# Nanobody mutations against a fatty acid-binding protein from Tyrophagus putrescentiae

The nanobody covered a largely hydrophobic helical patch and its neighbouring loops on the fatty acid-binding protein of the mite Tyrophagus putrescentiae. All structures were modelled, and each gain, loss or tie in binding was a computed verdict rather than a measurement.

Target sequence: MVQLNGSYKLEKSDNFDAFLKELGVNFVTRNLAKSASPTVEVIVDGDSYTIKTSSTLKNSEIKFKLGEEFEEDRADGKKVQTSVTKEGDNKLVQVQKGDKPVTIVREFSEEGLTVTATVNGVTSVRFYKRQ

Starting nanobody: QVQLQESGGGLVQAGDSLRLSCTTSGSTKRLYFIGWFRQAPGEEREFGASIFNPNHTIYADSVKGRFTISRDNAKNTVYLQMNSLKAEDTAVYYCAAERRVWGSANGDDAYWGQGTQVTVSS

Here is the predicted structure of the unmutated complex.
Amino acid sequence: MVQLNGSYKLEKSDNFDAFLKELGVNFVTRNLAKSASPTVEVIVDGDSYTIKTSSTLKNSEIKFKLGEEFEEDRADGKKVQTSVTKEGDNKLVQVQKGDKPVTIVREFSEEGLTVTATVNGVTSVRFYKRQ
Amino acid sequence: QVQLQESGGGLVQAGDSLRLSCTTSGSTKRLYFIGWFRQAPGEEREFGASIFNPNHTIYADSVKGRFTISRDNAKNTVYLQMNSLKAEDTAVYYCAAERRVWGSANGDDAYWGQGTQVTVSS
């Protein structure tokens, strides 16, 4: 059984610029993101989840219950309807709806958190080491 | 609209220092970001250094420890102090500004200066 609670620091990032470009994020912001090293904090309280992302550039937070839609502010400046489901005991699947649907898969392990995000067939993989 | 004007570029020797200036004008009160990017011949423009409100700074790894960004709000000017210059620092340096760190569609909403050439000879 993998512990989801914790703090995770970005260690590796693959193809994130291409993902952000496909999402419509501007050049300046994409290039700043390359130099950012965010920390993700995950808090689980029963069926309620909080995921906080902190960096010098931006802090953000989503709170949700599994299977319940909520409104999320997205990096492209749009507000999107989002739901998160759990697969097995170690994987959260987040779907952002709209004209550019995004799927974000968070997979937890003893080593850390792997975040795989896909929009229009463009996939980014980011690994955050467990702190 | 925001106008950005760079100055201070030139030819220097490796190991020298140089200070770039970026003067902003127009509707500058709502800028969240101002910073420096650079572009070497045949390469994509890359991030160098930035300052965010209130006074947070971020540096690219390639310049950290050698470059210092600072701001003089009375003069609407951001400075890039470049120390221990290396041949690989040769590039056109652009000042850029942004009203929002995140959001904005289409990728081209930032304000850019014309650029100033920095050439570091060995």
């Amino acid at each position: 059984m993998v512990q989801l609670n914790g703090s995770y620091k970005l260690e590796k990032s693959d193809n994130f610029d291409a993902f952000l470009k496909e999402l419509g994020v501007n050049f300046v912001t994409r290039n700043l993101a390359k130099s950012a090293s965010p920390t993700v904090e995950v808090i689980v309280d029963g069926d309620s989840y909080t995921i906080k992302t902190s960096s010098t550039l931006k802090n953000s937070e989503i709170k949700f219950k599994l299977g319940e839609e909520f409104e999320e502010d997205r990096a492209d400046g749009k507000k999107v309807q989002t739901s998160v489901t759990k697969e097995g005991d170690n994987k959260l699947v987040q779907v952002q709806k709209g004209d550019k649907p995004v799927t974000i898969v968070r997979e937890f392990s003893e080593e850390g958190l792997t975040v795989t995000a896909t929009v229009n067939g463009v996939t980014s993989v980011r690994f955050y080491k467990r702190q | 609209q925001v106008q950005l004007q760079e100055s201070g570029g030139g030819l220097v020797q490796a190991g020298d220092s140089l200070r770039l200036s970026c003067t902003t004008s127009g509707s500058t009160k709502r800028l969240y970001f101002i910073g420096w990017f650079r572009q070497a011949p045949g390469e994509e423009r890359e991030f160098g250094a930035s300052i965010f409100n209130p006074n947070h700074t971020i540096y690219a790894d390639s310049v950290k420890g050698r470059f210092t960004i600072s701001r003089d709000n009375a003069k609407n000017t951001v400075y890039l102090q470049m120390n221990s210059l290396k041949a690989e620092d040769t590039a056109v340096y652009y000042c850029a500004a942004e009203r929002r760190v995140w959001g904005s569609a289409n990728g081209d909403d930032a304000y850019w200066g014309q650029g100033t050439q920095v050439t570091v000879s060995s």

Numbering is sequential along each chain, and residues belong to the binder unless labelled as target. Initially, F33, F37, F47 and W112 lay against the target helix, CDR2 met target T56 and L57, and CDR3 reached target A75. Each round mutated the best design so far, the incumbent.

## Round 1

F33→R + A105→L had a negative predicted effect. F33 in CDR1 had rested on target V28 and L32, while A105 in CDR3 only grazed target D76. The mutant could not be placed reliably, so its contacts were unknown; a charge may have suited that hydrophobic patch poorly.

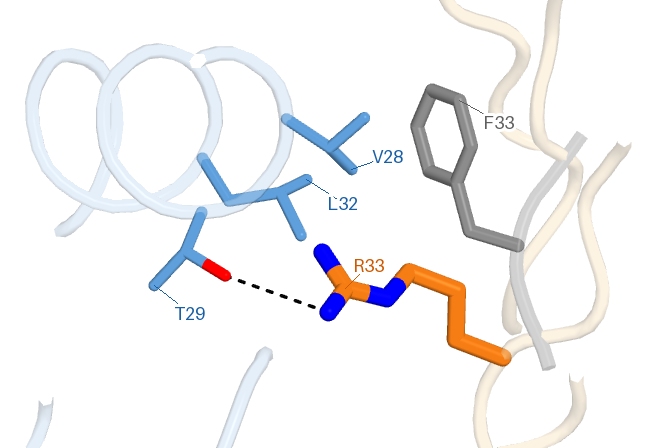
F33→R near target V28, T29 and L32, with the old side chain gray, the new one orange and target residues blue. The close-ups each come from a single predicted structure, whose polar contacts are dashed; some don't hold up in repeat predictions, and the text doesn't count them.

## Round 2

V101→L + W102→F + G103→A + A105→D, all in CDR3, was predicted to strengthen binding and became the incumbent. Position 101 moved from target T29 and L57 to L32. F102 kept the tryptophan's packing and added backbone hydrogen bonds to target T29 and G77, while the backbone of 103 switched from target A75 to N26. D105 bonded to the target G24 backbone and formed a salt bridge with target R30. No mutation could be credited alone.

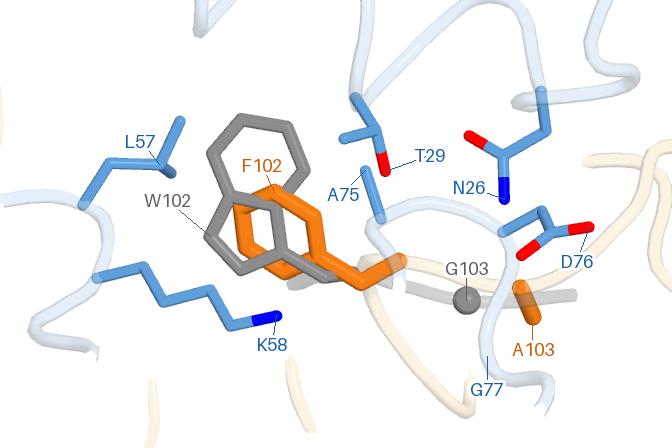
W102→F and G103→A beside target N26, T29, L57, K58 and A75–G77.

## Round 3

F33→D + E98→D + F102→L + D105→Y was far inferior by the score and yielded no trustworthy pose. It removed the aromatic rings at 33 and 102 and the charge paired with target R30, any of which could have mattered.

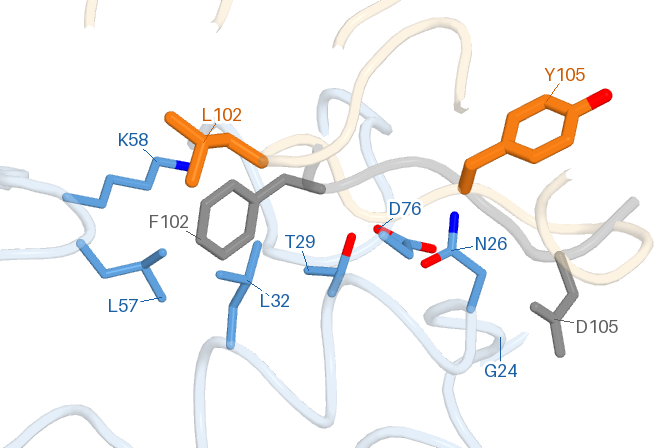
F102→L and D105→Y with target residues including G24, N26, T29 and L57.

## Round 4

The predicted effect of I34→M + I58→L was positive, and both were carried forward. Position 34 in CDR1 made no lasting target contact. In CDR2, position 58 shifted from target T56 and L57 to L32 and S35, suggesting that leucine's shape suited the helix, although its contribution was not isolated.

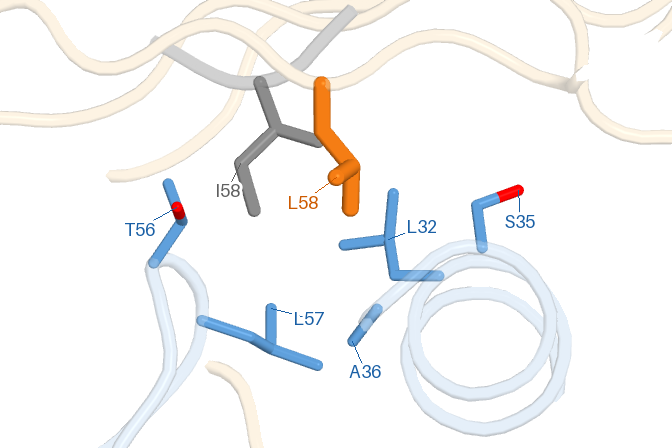
I58→L among target L32, S35, A36, T56 and L57.

## Round 5

F52→R + L101→I + A103→P was predicted to weaken binding. R52 in CDR2 bonded to the target T56 and L57 backbone, and position 101 left target L32 for T29 and K58. Proline, which lacks an amide hydrogen, lost the backbone bond from 103 to target N26. The bonds from F102 to target T29 and S104 to target D76 also disappeared, possibly outweighing the gains.

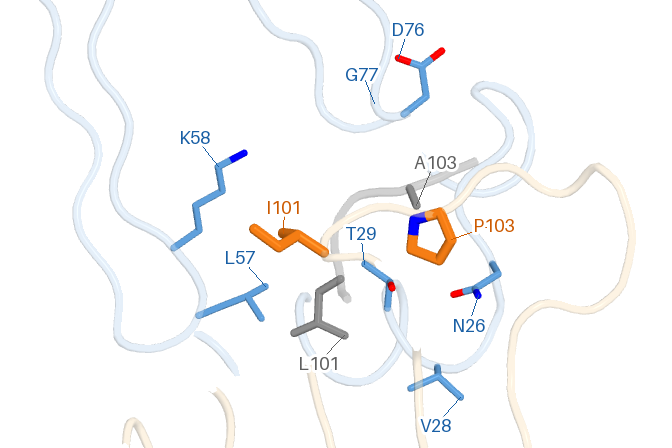
A103→P and L101→I with target residues including N26, T29 and K58.

## Round 6

E98→I, in CDR3, scored as inferior. The glutamate had only skimmed target N26 and V28, whereas isoleucine packed against V28. L101 gained backbone bonds to target N26 and T29, but F102 lost its own to T29. Added hydrophobic contact apparently did not repay this rearrangement.

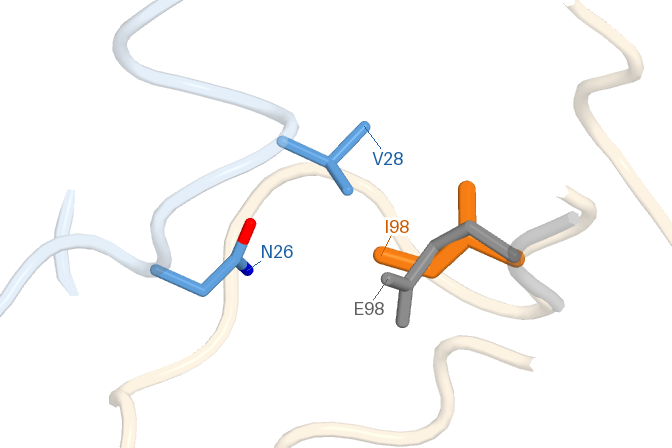
E98→I beside target N26 and V28.

## Round 7

Y59→R + S104→N had a negative predicted effect. Position 59 in CDR2 remained marginal to target S35. N104 lay against target G77 in place of serine's backbone bond to target D76. A103 and D105 also lost their backbone bonds to target N26 and G24, suggesting a displaced loop.

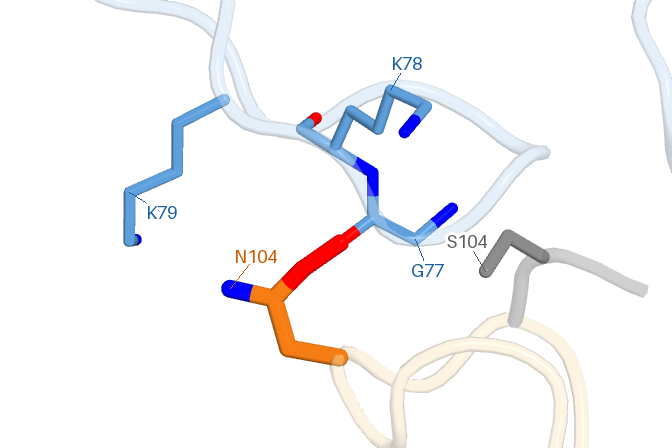
S104→N near target G77, K78 and K79, with the old binder superposed on the new pose.

## Round 8

T57→L + R100→K left predicted binding essentially unchanged and was not retained. Binder position 57 in CDR2 only brushed target T56 with either side chain. K100 in CDR3 gained a backbone hydrogen bond to target N26, without net benefit.

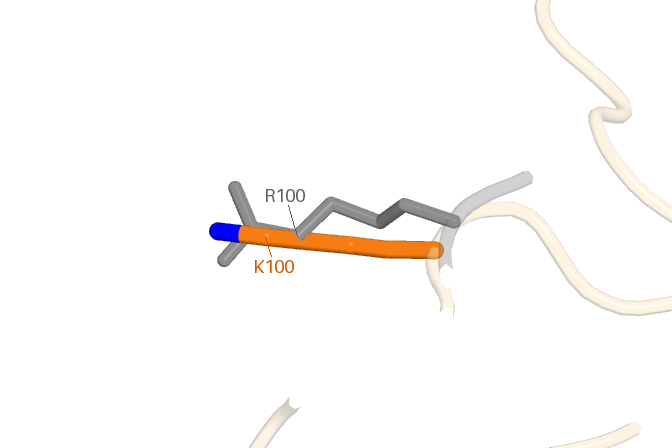
Close-up of R100→K, with no target residue near enough to draw.

## Round 9

Y32→N + N53→S + R100→K was superior by the score and became the incumbent. Positions 32 in CDR1 and 53 in CDR2 had no persistent target contact before or after. K100 again bonded to target N26, but had done so in the neutral round 8, so the contacts did not explain the gain.

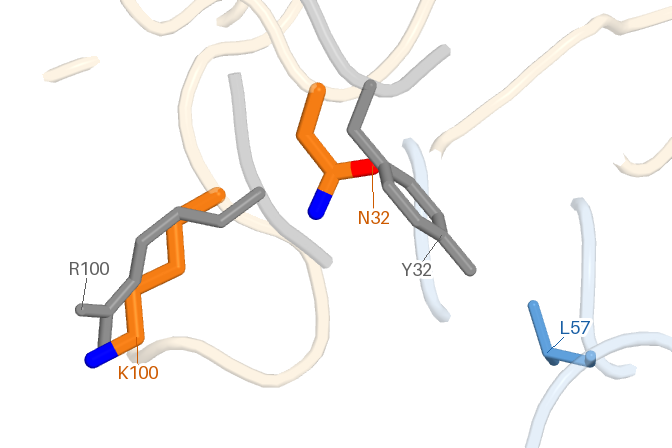
R100→K and Y32→N, shown with target L57.

## Round 10

P54→G + G107→D was predicted to strengthen binding and was adopted. Neither position, in CDR2 and CDR3 respectively, touched the target consistently. Elsewhere, F37 gained packing on target V28 and F52 on target L32, and H56 bonded to the target T56 backbone, while S104 lost a hydrogen bond to the target D76 backbone. Glycine's flexibility may have let CDR2 settle closer.

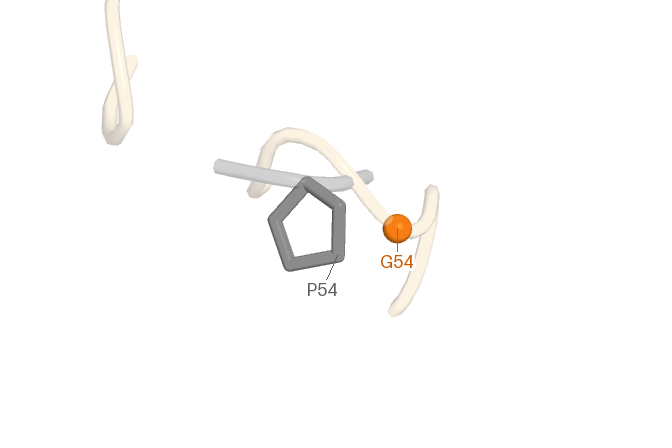
Close-up of P54→G, with no target residue within drawing range.

## Round 11

For A110→V in CDR3, the predicted effect was negative. Valine packed against target V28, which alanine had only grazed. However, K100 and A103 lost their backbone bonds to target N26, and F102 its bond to target T29. E98 bonded to both target residues instead. The added bulk probably shifted the loop.

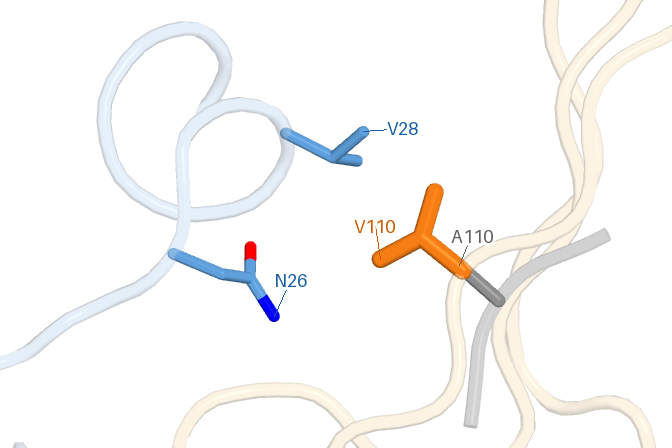
A110→V beside target N26 and V28.

## Round 12

F33→L + K100→D + A103→G ranked as inferior by the score. The smaller L33 kept target L32 but no longer packed on V28. Positions 100 and 103 lost their backbone bonds to target N26, and both the F102 bond to target T29 and the D105 salt bridge vanished.

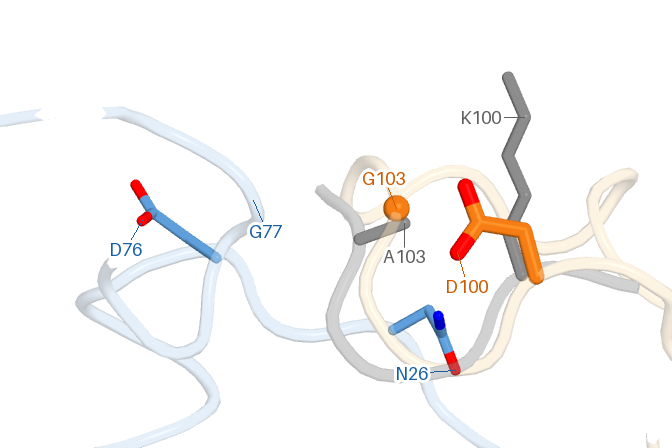
A103→G and K100→D near target N26, D76 and G77.

## Round 13

L31→I in CDR1 had a positive predicted effect and was kept. Neither residue held a target contact, and L101 lost its packing on target L32. The contacts offered no explanation for the gain.

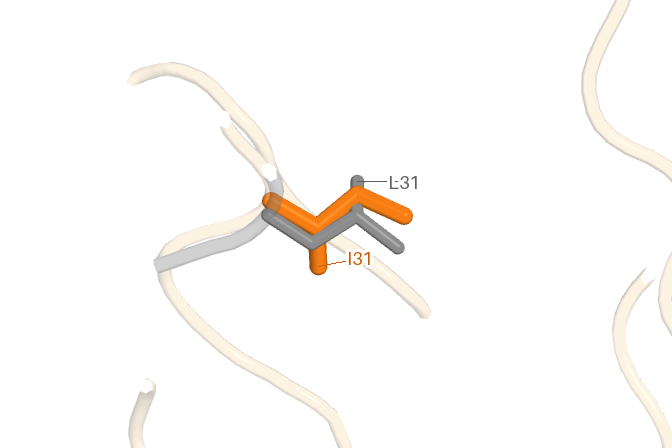
Close-up of L31→I, with no target residue close enough to show.

## Round 14

F33→L + L58→M + S104→L was predicted to weaken binding greatly. M58 kept leucine's contacts and added target A36, but L33 again gave up target V28. L104 exchanged the backbone bond to target D76 for packing on target G24, and D108 lost a hydrogen bond to target N26.

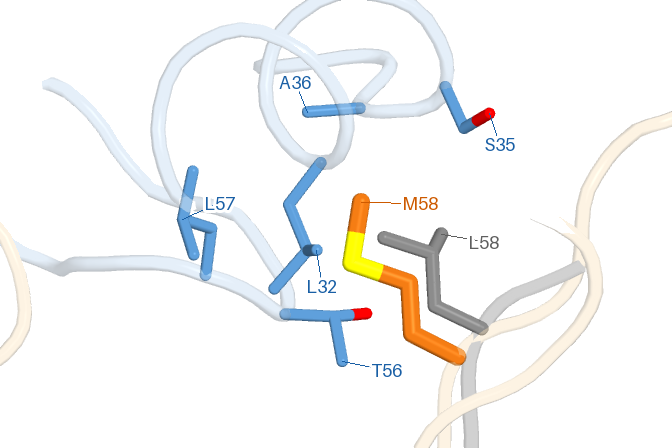
L58→M among target L32, S35, A36, T56 and L57.

## Round 15

The predicted effect of L101→M + D105→L was strongly negative. M101 packed on target T29, previously a faint contact. L105 lay against target D76, without the G24 backbone bond or the R30 salt bridge, which a neutral side chain cannot form. K100 and F102 also lost their bonds to target N26 and T29.

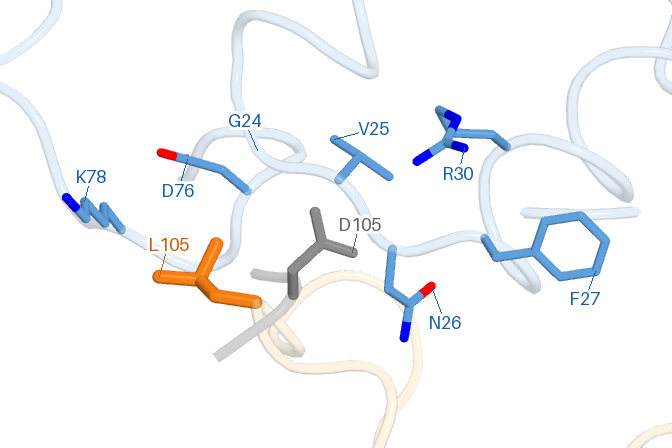
D105→L with target residues including G24, R30 and D76.

## Round 16

H56→G + K100→Y + A103→G + D105→S scored as inferior. G56 lost histidine's hold on target T56, and positions 100 and 103 no longer bonded to target N26. S105 touched target G24 but kept neither the backbone bond nor the salt bridge. F102 again lost its bond to target T29.

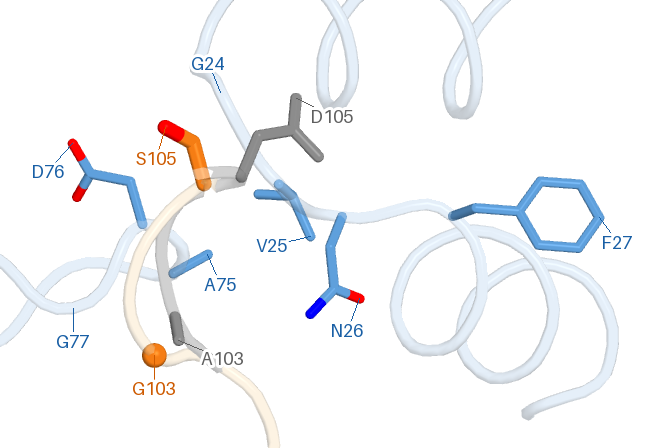
D105→S and A103→G near target G24–F27 and A75–G77.

## Round 17

L101→P + D105→E was predicted to weaken binding sharply. P101, like leucine, made only faint contact. E105 kept the charge and the target G24 backbone bond, yet lost the salt bridge to target R30. H56 released target T56, and K100 lost its bond to target N26. Either glutamate's length or proline's rigidity could have been responsible.

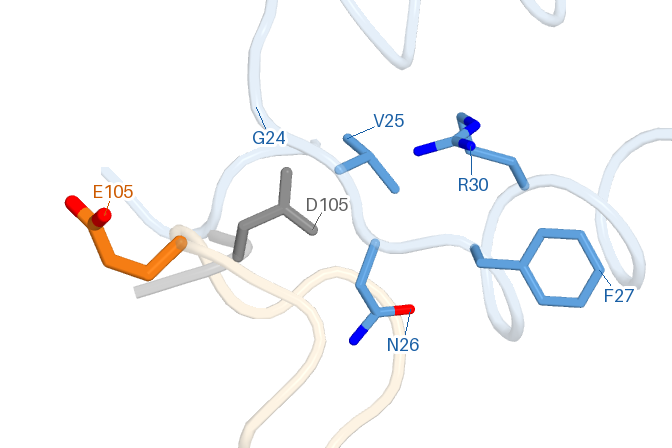
D105→E beside target G24–F27 and R30.

## What the predictions favored

The best design emerged from round 13 and combined the mutations of rounds 2, 4, 9, 10 and 13. It was far superior to the start by the score, with a confidently modelled interface.

Final nanobody: QVQLQESGGGLVQAGDSLRLSCTTSGSTKRINFMGWFRQAPGEEREFGASIFSGNHTLYADSVKGRFTISRDNAKNTVYLQMNSLKAEDTAVYYCAAERKLFASDNDDDAYWGQGTQVTVSS

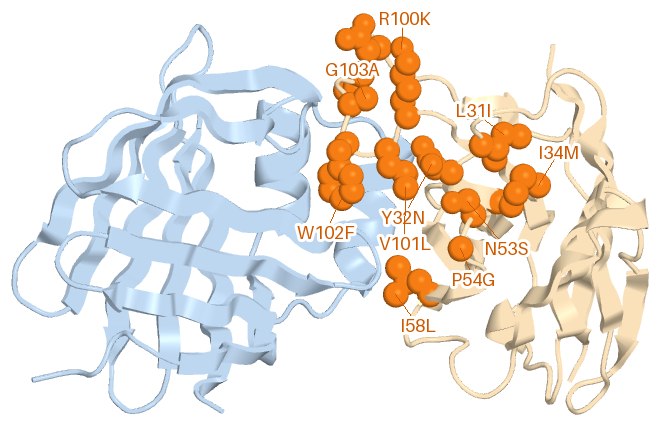
The final complex, with the target pale blue, the binder pale orange and side chains differing from the start as orange spheres.

The predictions favored aromatic cover of target F27, V28, N31 and L32 by F33 and the unvaried framework residues F37, F47 and W112. In CDR2, hydrophobic F52 and L58 joined the helix to the target T56–L57 loop, where H56 supplied a hydrogen bond.

In CDR3, they favored an aromatic F102 against target T29, L57, K58 and A75, small residues at 103 and 104, and an aspartate at 105 facing target R30. Backbone bonds from K100 and F102–D105 to target G24, N26, T29, D76 and G77 appeared to hold the loop in place.

Changes to avoid, by the score, were isoleucine at 98 and valine at 110, which each added packing at the cost of backbone bonding. Replacing F33 or D105, enlarging S104, or placing proline at 101 or 103 also accompanied predicted losses, although always alongside other mutations.